A minibinder against a Clostridium HNH endonuclease

Our starting design is a 64-residue minibinder that meets its target, an HNH endonuclease from Clostridium, with two helices. The second lies across a target helix and a neighbouring loop, and the first reaches that same loop. Every structure and binding outcome here is computed, with nothing measured.

The target sequence: MARMISCQYCFGFHKKGSDCPKKQKTDYKFKKENLDEVNKMENKFYSSSAWQKTRASMMRDCGYKCYVCSSVHNNTDIRHYTEAREVHHVEPIRDSWDKRLDVDNLVCLCTEHHHMIHQNEIRNKFELEKFINNLKRQ

The starting binder: MTPVERIRSEFRAFMRELRGLLDEAERLAKGDGRAEDEVRAAKPAYILFDMKFTFLLDRLKAAQ

Computed backbone of the complex, before any changes:
């Protein structure tokens, strides 16, 4: 005969080891609350004066030139869309929160290469340089 | 090295190691939908702790 134990989620009784439906609902709420708070902290960071100053400084220092375009073409092939429009975190801030303001973790990108980097899920400097090298071979 | 600088250094080393364990767990979970869901749920908690403790360290540094 299976032993019944009290359940901390529904306050009823279950067979030992059985699942409680309310446990799944509680787990979903806990997960969603954490993700919502992460989103809030990210939004606060991107609207912060520290970020906006860093972004402006990066754009000025790169001369509004896309890092990928410049690396692939050695600045000799002027295409219509080399202007940097984004300052991108090479390691996403969710992966490396401590590097969120580090200029060594930032690159200036045109819209096209920014989109490609996201689509290819490039998440660090090694992967970025591999991506650039592959473009050069084309 | 100040006590806050020491705590920050040790915290960064701990978080780097913990991230490595989380990444390893993610690799082990590949192909198991339930395990993949559990790893996905753990990532926001890891990220949030990093953000909040880093904020605490920044506040402690400003108080020195």
């Amino acid at each position: 005969m299976a032993r019944m134990i009290s359940c901390q989620y529904c306050f009823g009784f279950h067979k030992k080891g059985s699942d409680c439906p309310k446990k799944q609902k509680t787990d979903y709420k806990f997960k969603k609350e954490n993700l919502d708070e992460v989103n809030k902290m990210e939004n606060k960071f991107y609207s912060s004066s520290a970020w906006q100053k860093t972004r402006a400084s990066m754009m000025r220092d790169c001369g509004y030139k896309c890092y990928v375009c410049s690396s692939v073409h050695n600045n000799t092939d002027i295409r219509h869309y080399t202007e940097a429009r984004e300052v991108h975190h090479v390691e996403p801030i969710r992966d490396s929160w401590d590097k969120r303001l580090d200029v060594d973790n930032l690159v200036c990108l045109c819209t096209e290469h920014h989109h490609m980097i996201h689509q290819n899920e490039i998440r660090n400097k090694f992967e970025l340089e591999k991506f650039i090298n592959n473009l050069k071979r084309q | 090295m100040t006590p806050v600088e020491r705590i920050r250094s040790e915290f960064r080393a701990f978080m780097r190691e913990l991230r490595g364990l989380l990444d390893e767990a993610e690799r082990l979970a590949k192909g198991d939908g339930r395990a993949e869901d559990e790893v996905r749920a753990a990532k926001p908690a890891y990220i949030l702790f990093d953000m909040k403790f880093t904020f605490l360290l920044d506040r402690l540094k400003a108080a020195q």

On the binder's second helix, Ile47, Leu48 and Met51 gather around target Val38, while Met51 and Thr54 rest against target Trp97. From the first helix, Arg12 and Arg19 form salt bridges with target Asp98 and Asp95, respectively. Each round changes the best binder so far, which we call the parent.

We begin on the second helix with p.Lys43Arg/p.Pro44Asn/p.Asp50Asn. Lys43 has no steady partner, Pro44 sits against target Asn34 and Leu35, and Asp50 grazes target Trp97. Predicted affinity increases, and this becomes the parent. Arg43 stays free, Asn44 keeps only Leu35, and Asn50 brushes target Asp95 and Trp97. The contacts explain little, though removing a helical proline, or a negative charge near an acidic loop, might help.

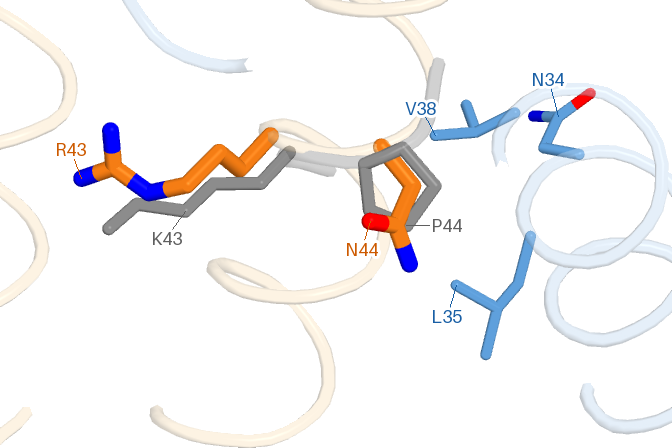
Binder changes p.Pro44Asn/p.Lys43Arg, with old side chains in gray, new ones in orange, and target Asn34, Leu35 and Val38 in blue. In every panel, a dashed line is a polar contact in that particular model; the description keeps to bonds found in a majority of the models.

Round two is p.Arg19Tyr/p.Met51Leu. In this parent, Arg19 hydrogen-bonds to target Ser96 and the Asp95 backbone, and Met51 nestles among target Val38, Met41 and Trp97. The variant is expected to be a much weaker binder. It cannot be placed reliably, so we have no new contacts to read. Branched leucine may fit less well than flexible methionine, but either change could be responsible.

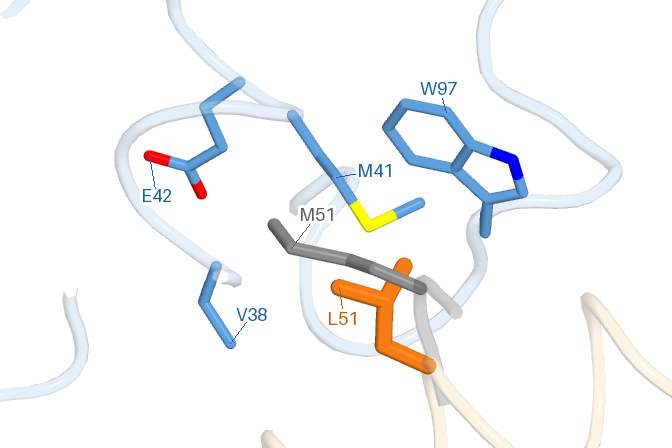
Binder change p.Met51Leu with target Val38, Met41 and Trp97.

Next comes p.Ala45Ile/p.Leu48Phe/p.Met51Lys. Ala45 just reaches target Asn34, Leu48 lies against target Asn34, Glu37 and Val38, and Met51 occupies its hydrophobic patch. Predicted affinity decreases sharply, and the binding arrangement becomes uncertain. Burying lysine's charge among nonpolar groups is a plausible cost, although the two bulkier neighbours may contribute.

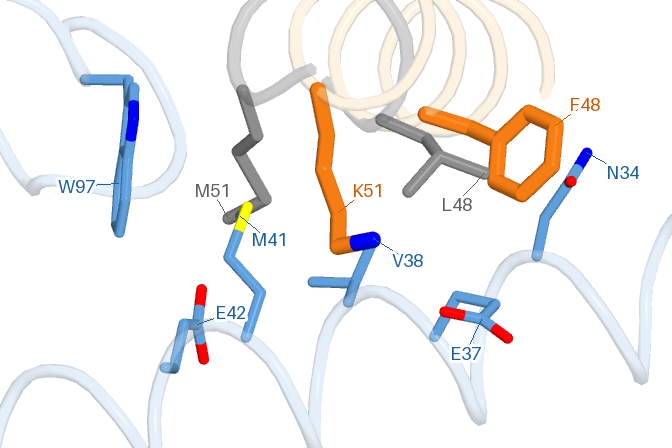
Binder changes p.Leu48Phe/p.Met51Lys with target Asn34, Val38, Met41 and Trp97.

In p.Ala41Arg/p.Tyr46Leu/p.Met51Phe, the methionine changes along with Ala41, which touches target Lys31, and Tyr46, which skims target Arg94 and Asp95. We expect a weaker binder. Phe51 keeps methionine's partners and adds target Glu42 and Arg94, Arg41 forms a salt bridge with target Asp27, and Leu46 has no lasting contact. Binder Arg40 also approaches target Lys31, so repulsion or crowding may outweigh the added contacts.

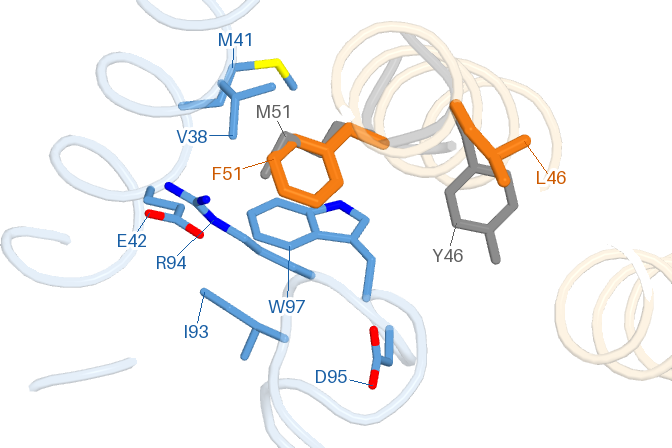
Binder changes p.Met51Phe/p.Tyr46Leu with target Val38, Met41, Arg94, Asp95 and Trp97.

Round five, p.Arg19Tyr/p.Asn50His, replaces the arginine bonded to target Asp95 and Ser96 and the asparagine that brushes target Asp95 and Trp97. Here predicted affinity decreases. Tyr19 hydrogen-bonds to Asp95 but not Ser96, while His50 presses against Ser96 and Trp97. Perhaps the loop accommodates these rings poorly, but we cannot separate their effects.

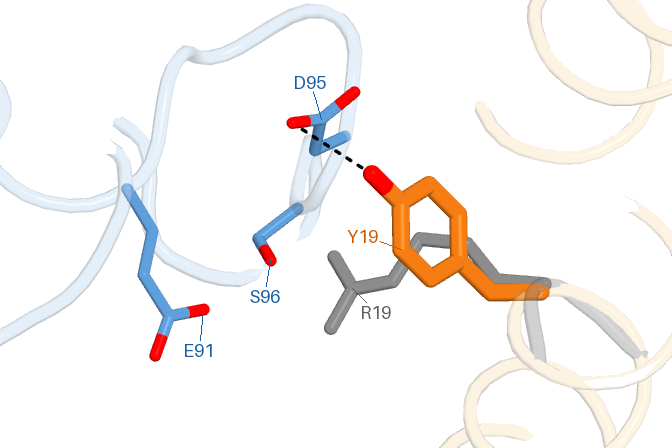
Binder change p.Arg19Tyr with target Glu91, Asp95 and Ser96.

Now p.Arg19Glu alone reverses the charge of the side chain that holds target Asp95 and Ser96. The result is expected to be a weaker binder. Both hydrogen bonds vanish, and Glu19 sits close to Asp95, where two negative charges probably repel.

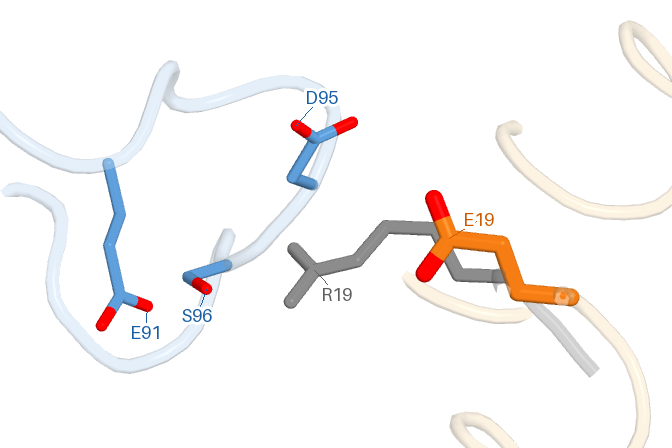
Binder change p.Arg19Glu with target Glu91, Asp95 and Ser96.

That change recurs in p.Arg19Glu/p.Ala45Arg/p.Leu48Lys, which also alters the light touch of Ala45 on target Asn34 and the contact of Leu48 with target Asn34, Glu37 and Val38. Predicted affinity decreases greatly, with no dependable placement for the binder. Losing leucine's nonpolar surface may compound the repulsion at position 19.

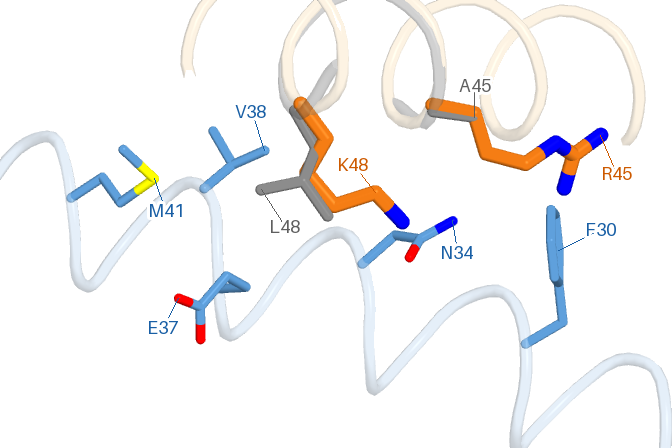
Binder changes p.Leu48Lys/p.Ala45Arg, laid onto the parent's pose, with target Asn34, Glu37 and Val38.

Round eight makes p.Arg12Lys, at the salt bridge to target Asp98. Predicted affinity is essentially unchanged, and the parent stays. Lys12 lies against Asp98 and preserves the bridge, suggesting that either positive side chain serves.

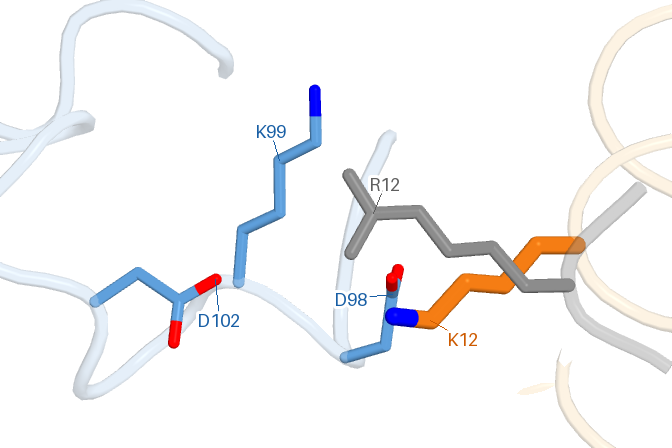
Binder change p.Arg12Lys with target Asp98, Lys99 and Asp102.

With p.Ala45Asn, we replace a methyl group that scarcely meets target Asn34. This is expected to be a weaker binder. Yet Asn45 gains a hydrogen bond to Asn34, and binder Tyr46 gains one to the target's Asp95 backbone. The contacts do not explain the loss; asparagine's lower preference for helices might.

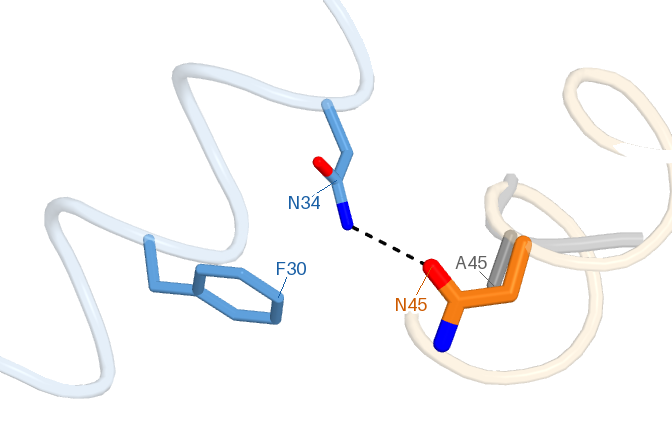
Binder change p.Ala45Asn with target Phe30 and Asn34.

Round ten brings p.Ile47Tyr/p.Leu48Lys/p.Thr54Gln. Ile47 contacts target Val38 and Arg94, Leu48 lies along the target helix, and Thr54 leans on target Trp97. Predicted affinity decreases. Tyr47 keeps the same partners, Gln54 adds target Asp98, and Lys48 hydrogen-bonds to target Asn34 but leaves Val38. That lost hydrophobic contact is one possible cause, and bulk at position 47 is another.

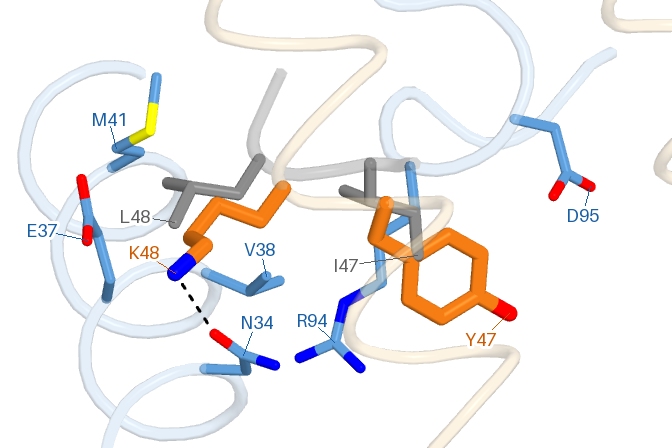
Binder changes p.Leu48Lys/p.Ile47Tyr with target Asn34, Glu37, Val38 and Arg94.

Then p.Asn50Tyr/p.Thr54Tyr changes two neighbours of target Trp97, the asparagine in glancing contact and the threonine resting on it. The pair is expected to give a weaker binder. Its position on the target is unresolved, so we can only suspect that two large rings crowd the loop.

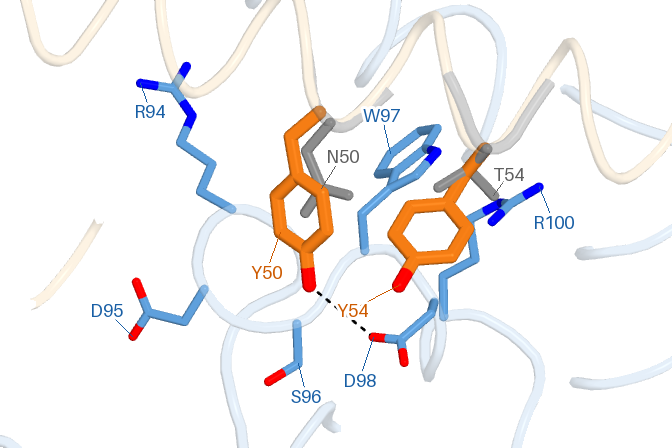
Binder changes p.Asn50Tyr/p.Thr54Tyr with target Asp95, Ser96, Trp97 and Asp98.

Round twelve is p.Arg19Leu/p.Asp37Glu. Arg19 bonds to target Asp95 and Ser96, and binder Asp37 pairs with target Lys31. Predicted affinity increases, and both changes carry forward. Leu19 rests on Asp95 without hydrogen bonds, binder Glu37 keeps the salt bridge, and binder Tyr46 now bonds to the Asp95 backbone. Leucine may settle well beside the loop, or glutamate may favor the helix more than aspartate does; neither is tested alone.

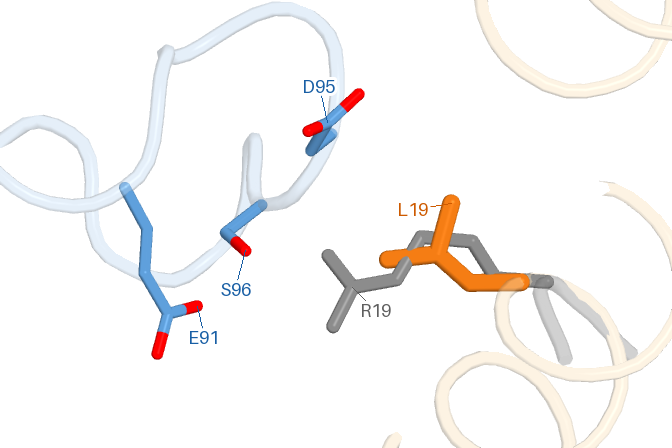
Binder change p.Arg19Leu with target Glu91, Asp95 and Ser96.

On this new parent we try p.Arg12Lys/p.Leu48Lys. Arg12 pairs with target Asp98, and Leu48 touches target Asn34 and Glu37. We expect a far weaker binder, and no trustworthy arrangement emerges. Since Lys12 alone is neutral in the earlier parent, suspicion falls on Lys48, whose charge seems a poor substitute for leucine even beside a target glutamate.

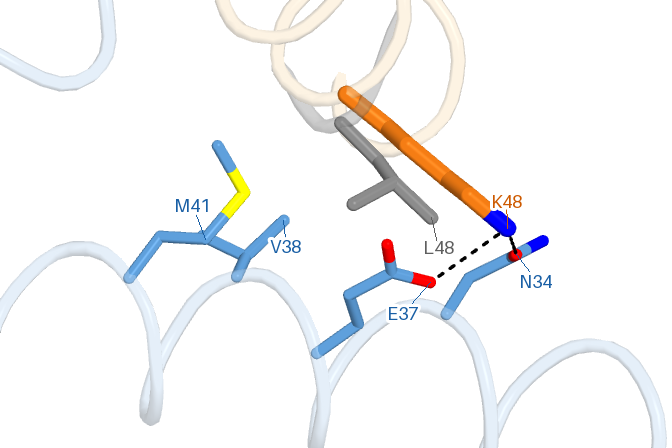
Binder change p.Leu48Lys with target Asn34, Glu37 and Val38.

Next is p.Ala41Arg/p.Ile47Met/p.Asn50Leu. Ala41 meets target Lys31, Ile47 meets target Val38 and Arg94, and Asn50 grazes target Trp97. Predicted affinity decreases steeply. Arg41 and Met47 retain those partners, and Leu50 lies against target Ser96 and Trp97. Nothing there clearly explains so large a drop, though arginine beside lysine, or crowding at the loop, could contribute.

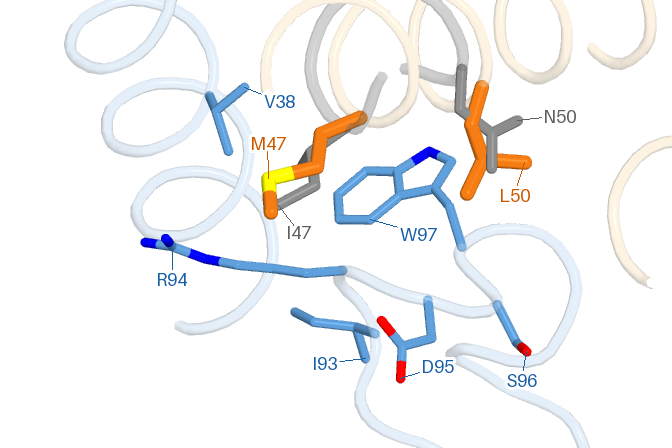
Binder changes p.Asn50Leu/p.Ile47Met with target Val38, Arg94, Ser96 and Trp97.

Round fifteen combines p.Arg16Asp/p.Leu19Arg/p.Arg43Lys. On the first helix, Arg16 bridges to target Glu91 while lying near target Lys99. Leu19 rests on target Asp95, which Arg43 only brushes. The variant is expected to be a weaker binder. Asp16 and Lys43 have no steady partners, Arg19 touches Asp95, and binder Tyr46 loses its backbone bond, although binder Thr54 gains target Asp98. A looser polar grip on the loop may be the cause.

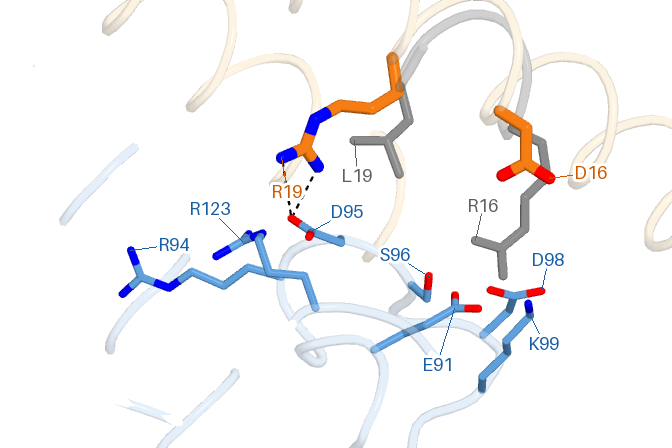
Binder changes p.Leu19Arg/p.Arg16Asp with target Glu91, Asp95 and Lys99.

Now take p.Ile47Ala, at the side chain facing target Val38 and Arg94. Predicted affinity increases greatly, giving us a new parent. Ala47 still touches both partners, while binder Glu26 gains a salt bridge to target Arg123 and binder Tyr46 settles against target Asp95. The smaller residue plausibly lets the whole binder sit closer.

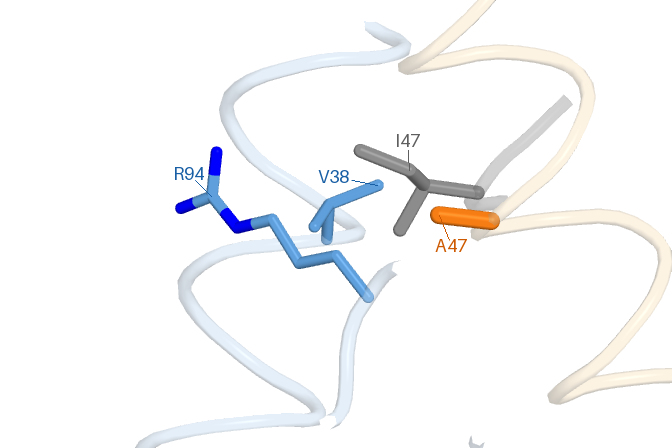
Binder change p.Ile47Ala with target Val38 and Arg94.

Round seventeen, p.Ser9Arg, alters a first-helix residue with no regular target contact. Predicted affinity holds about level, and we keep the parent. Arg9 finds no partner either, presumably because it lies outside the interface.

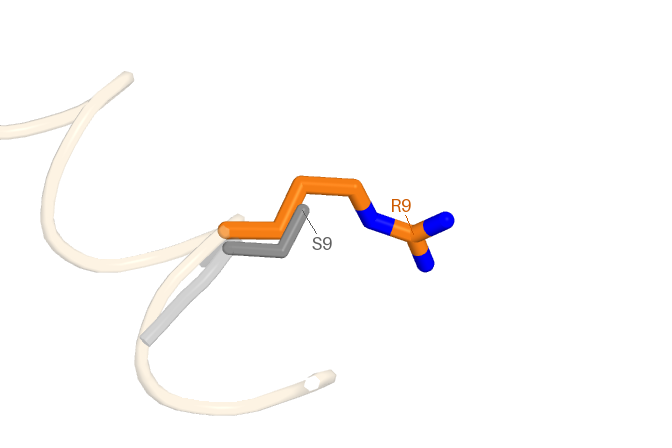
Binder change p.Ser9Arg, with no target residue near enough to draw.

In p.Arg43Tyr, we replace an arginine that now forms a salt bridge with target Asp95 while lying near the positive target Arg123. Predicted affinity decreases. Tyr43 makes no steady contact, suggesting that the bridge is worth more than any relief from repulsion.

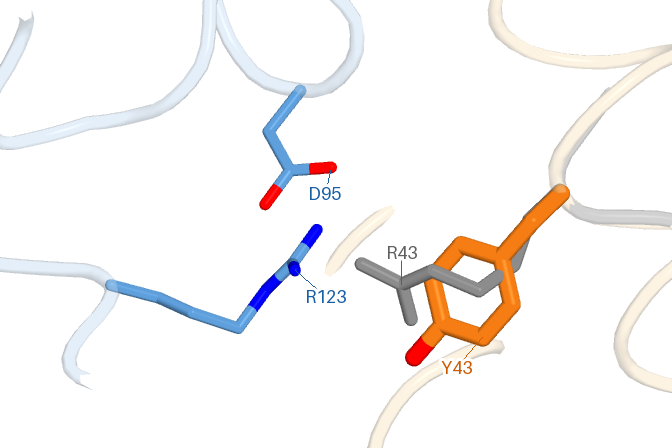
Binder change p.Arg43Tyr with target Asp95 and Arg123.

The best design is therefore the one from round sixteen, carrying p.Arg19Leu/p.Asp37Glu/p.Lys43Arg/p.Pro44Asn/p.Ile47Ala/p.Asp50Asn. It is expected to be a much stronger binder than the start, and its interface is modelled with confidence.

Its sequence: MTPVERIRSEFRAFMRELLGLLDEAERLAKGDGRAEEEVRAARNAYALFNMKFTFLLDRLKAAQ

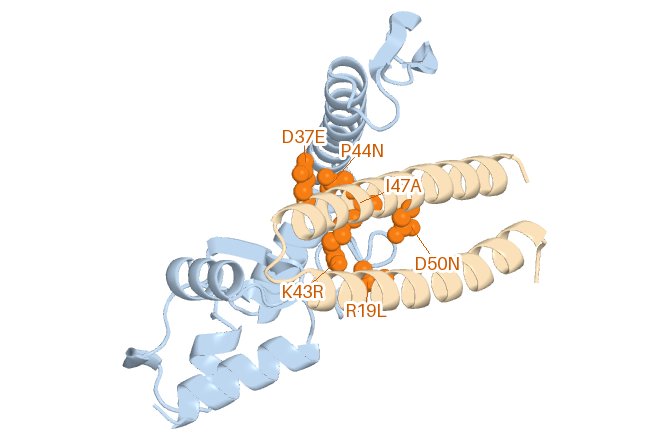
The whole final complex, with the target pale blue, the binder pale orange, and side chains that differ from the start as orange spheres.

So what does this target want? The predictions favor a compact hydrophobic centre on the binder's second helix: a small alanine at 47 against target Val38 and Arg94, leucine at 48 along the target helix, and methionine at 51 among target Val38, Met41 and Trp97. Of these, only position 47 is tested alone, but every variant replacing Leu48 or Met51 has lower predicted affinity. Nearby, the favored design keeps modest side chains in binder Ala41, Ala45, Asn50 and Thr54.

Around that centre, the predictions favor complementary charges. Binder Arg12, for which lysine also serves, pairs with target Asp98, binder Arg16 with target Glu91, and binder Arg43 with target Asp95, which binder Leu19 and Tyr46 also contact. Binder Glu37 and Glu38 meet target Lys31, binder Glu26 meets target Arg123, and binder Lys52 meets target Glu37.

The predictions argue against an acid at binder position 19, asparagine at 45 and losing the salt bridge at 43. More tentatively, because those changes come in groups, they disfavor lysine at 48 or 51 and bulky residues at 50 or 54. On this surface, they appear to reward close fit and matched charge more than added contacts.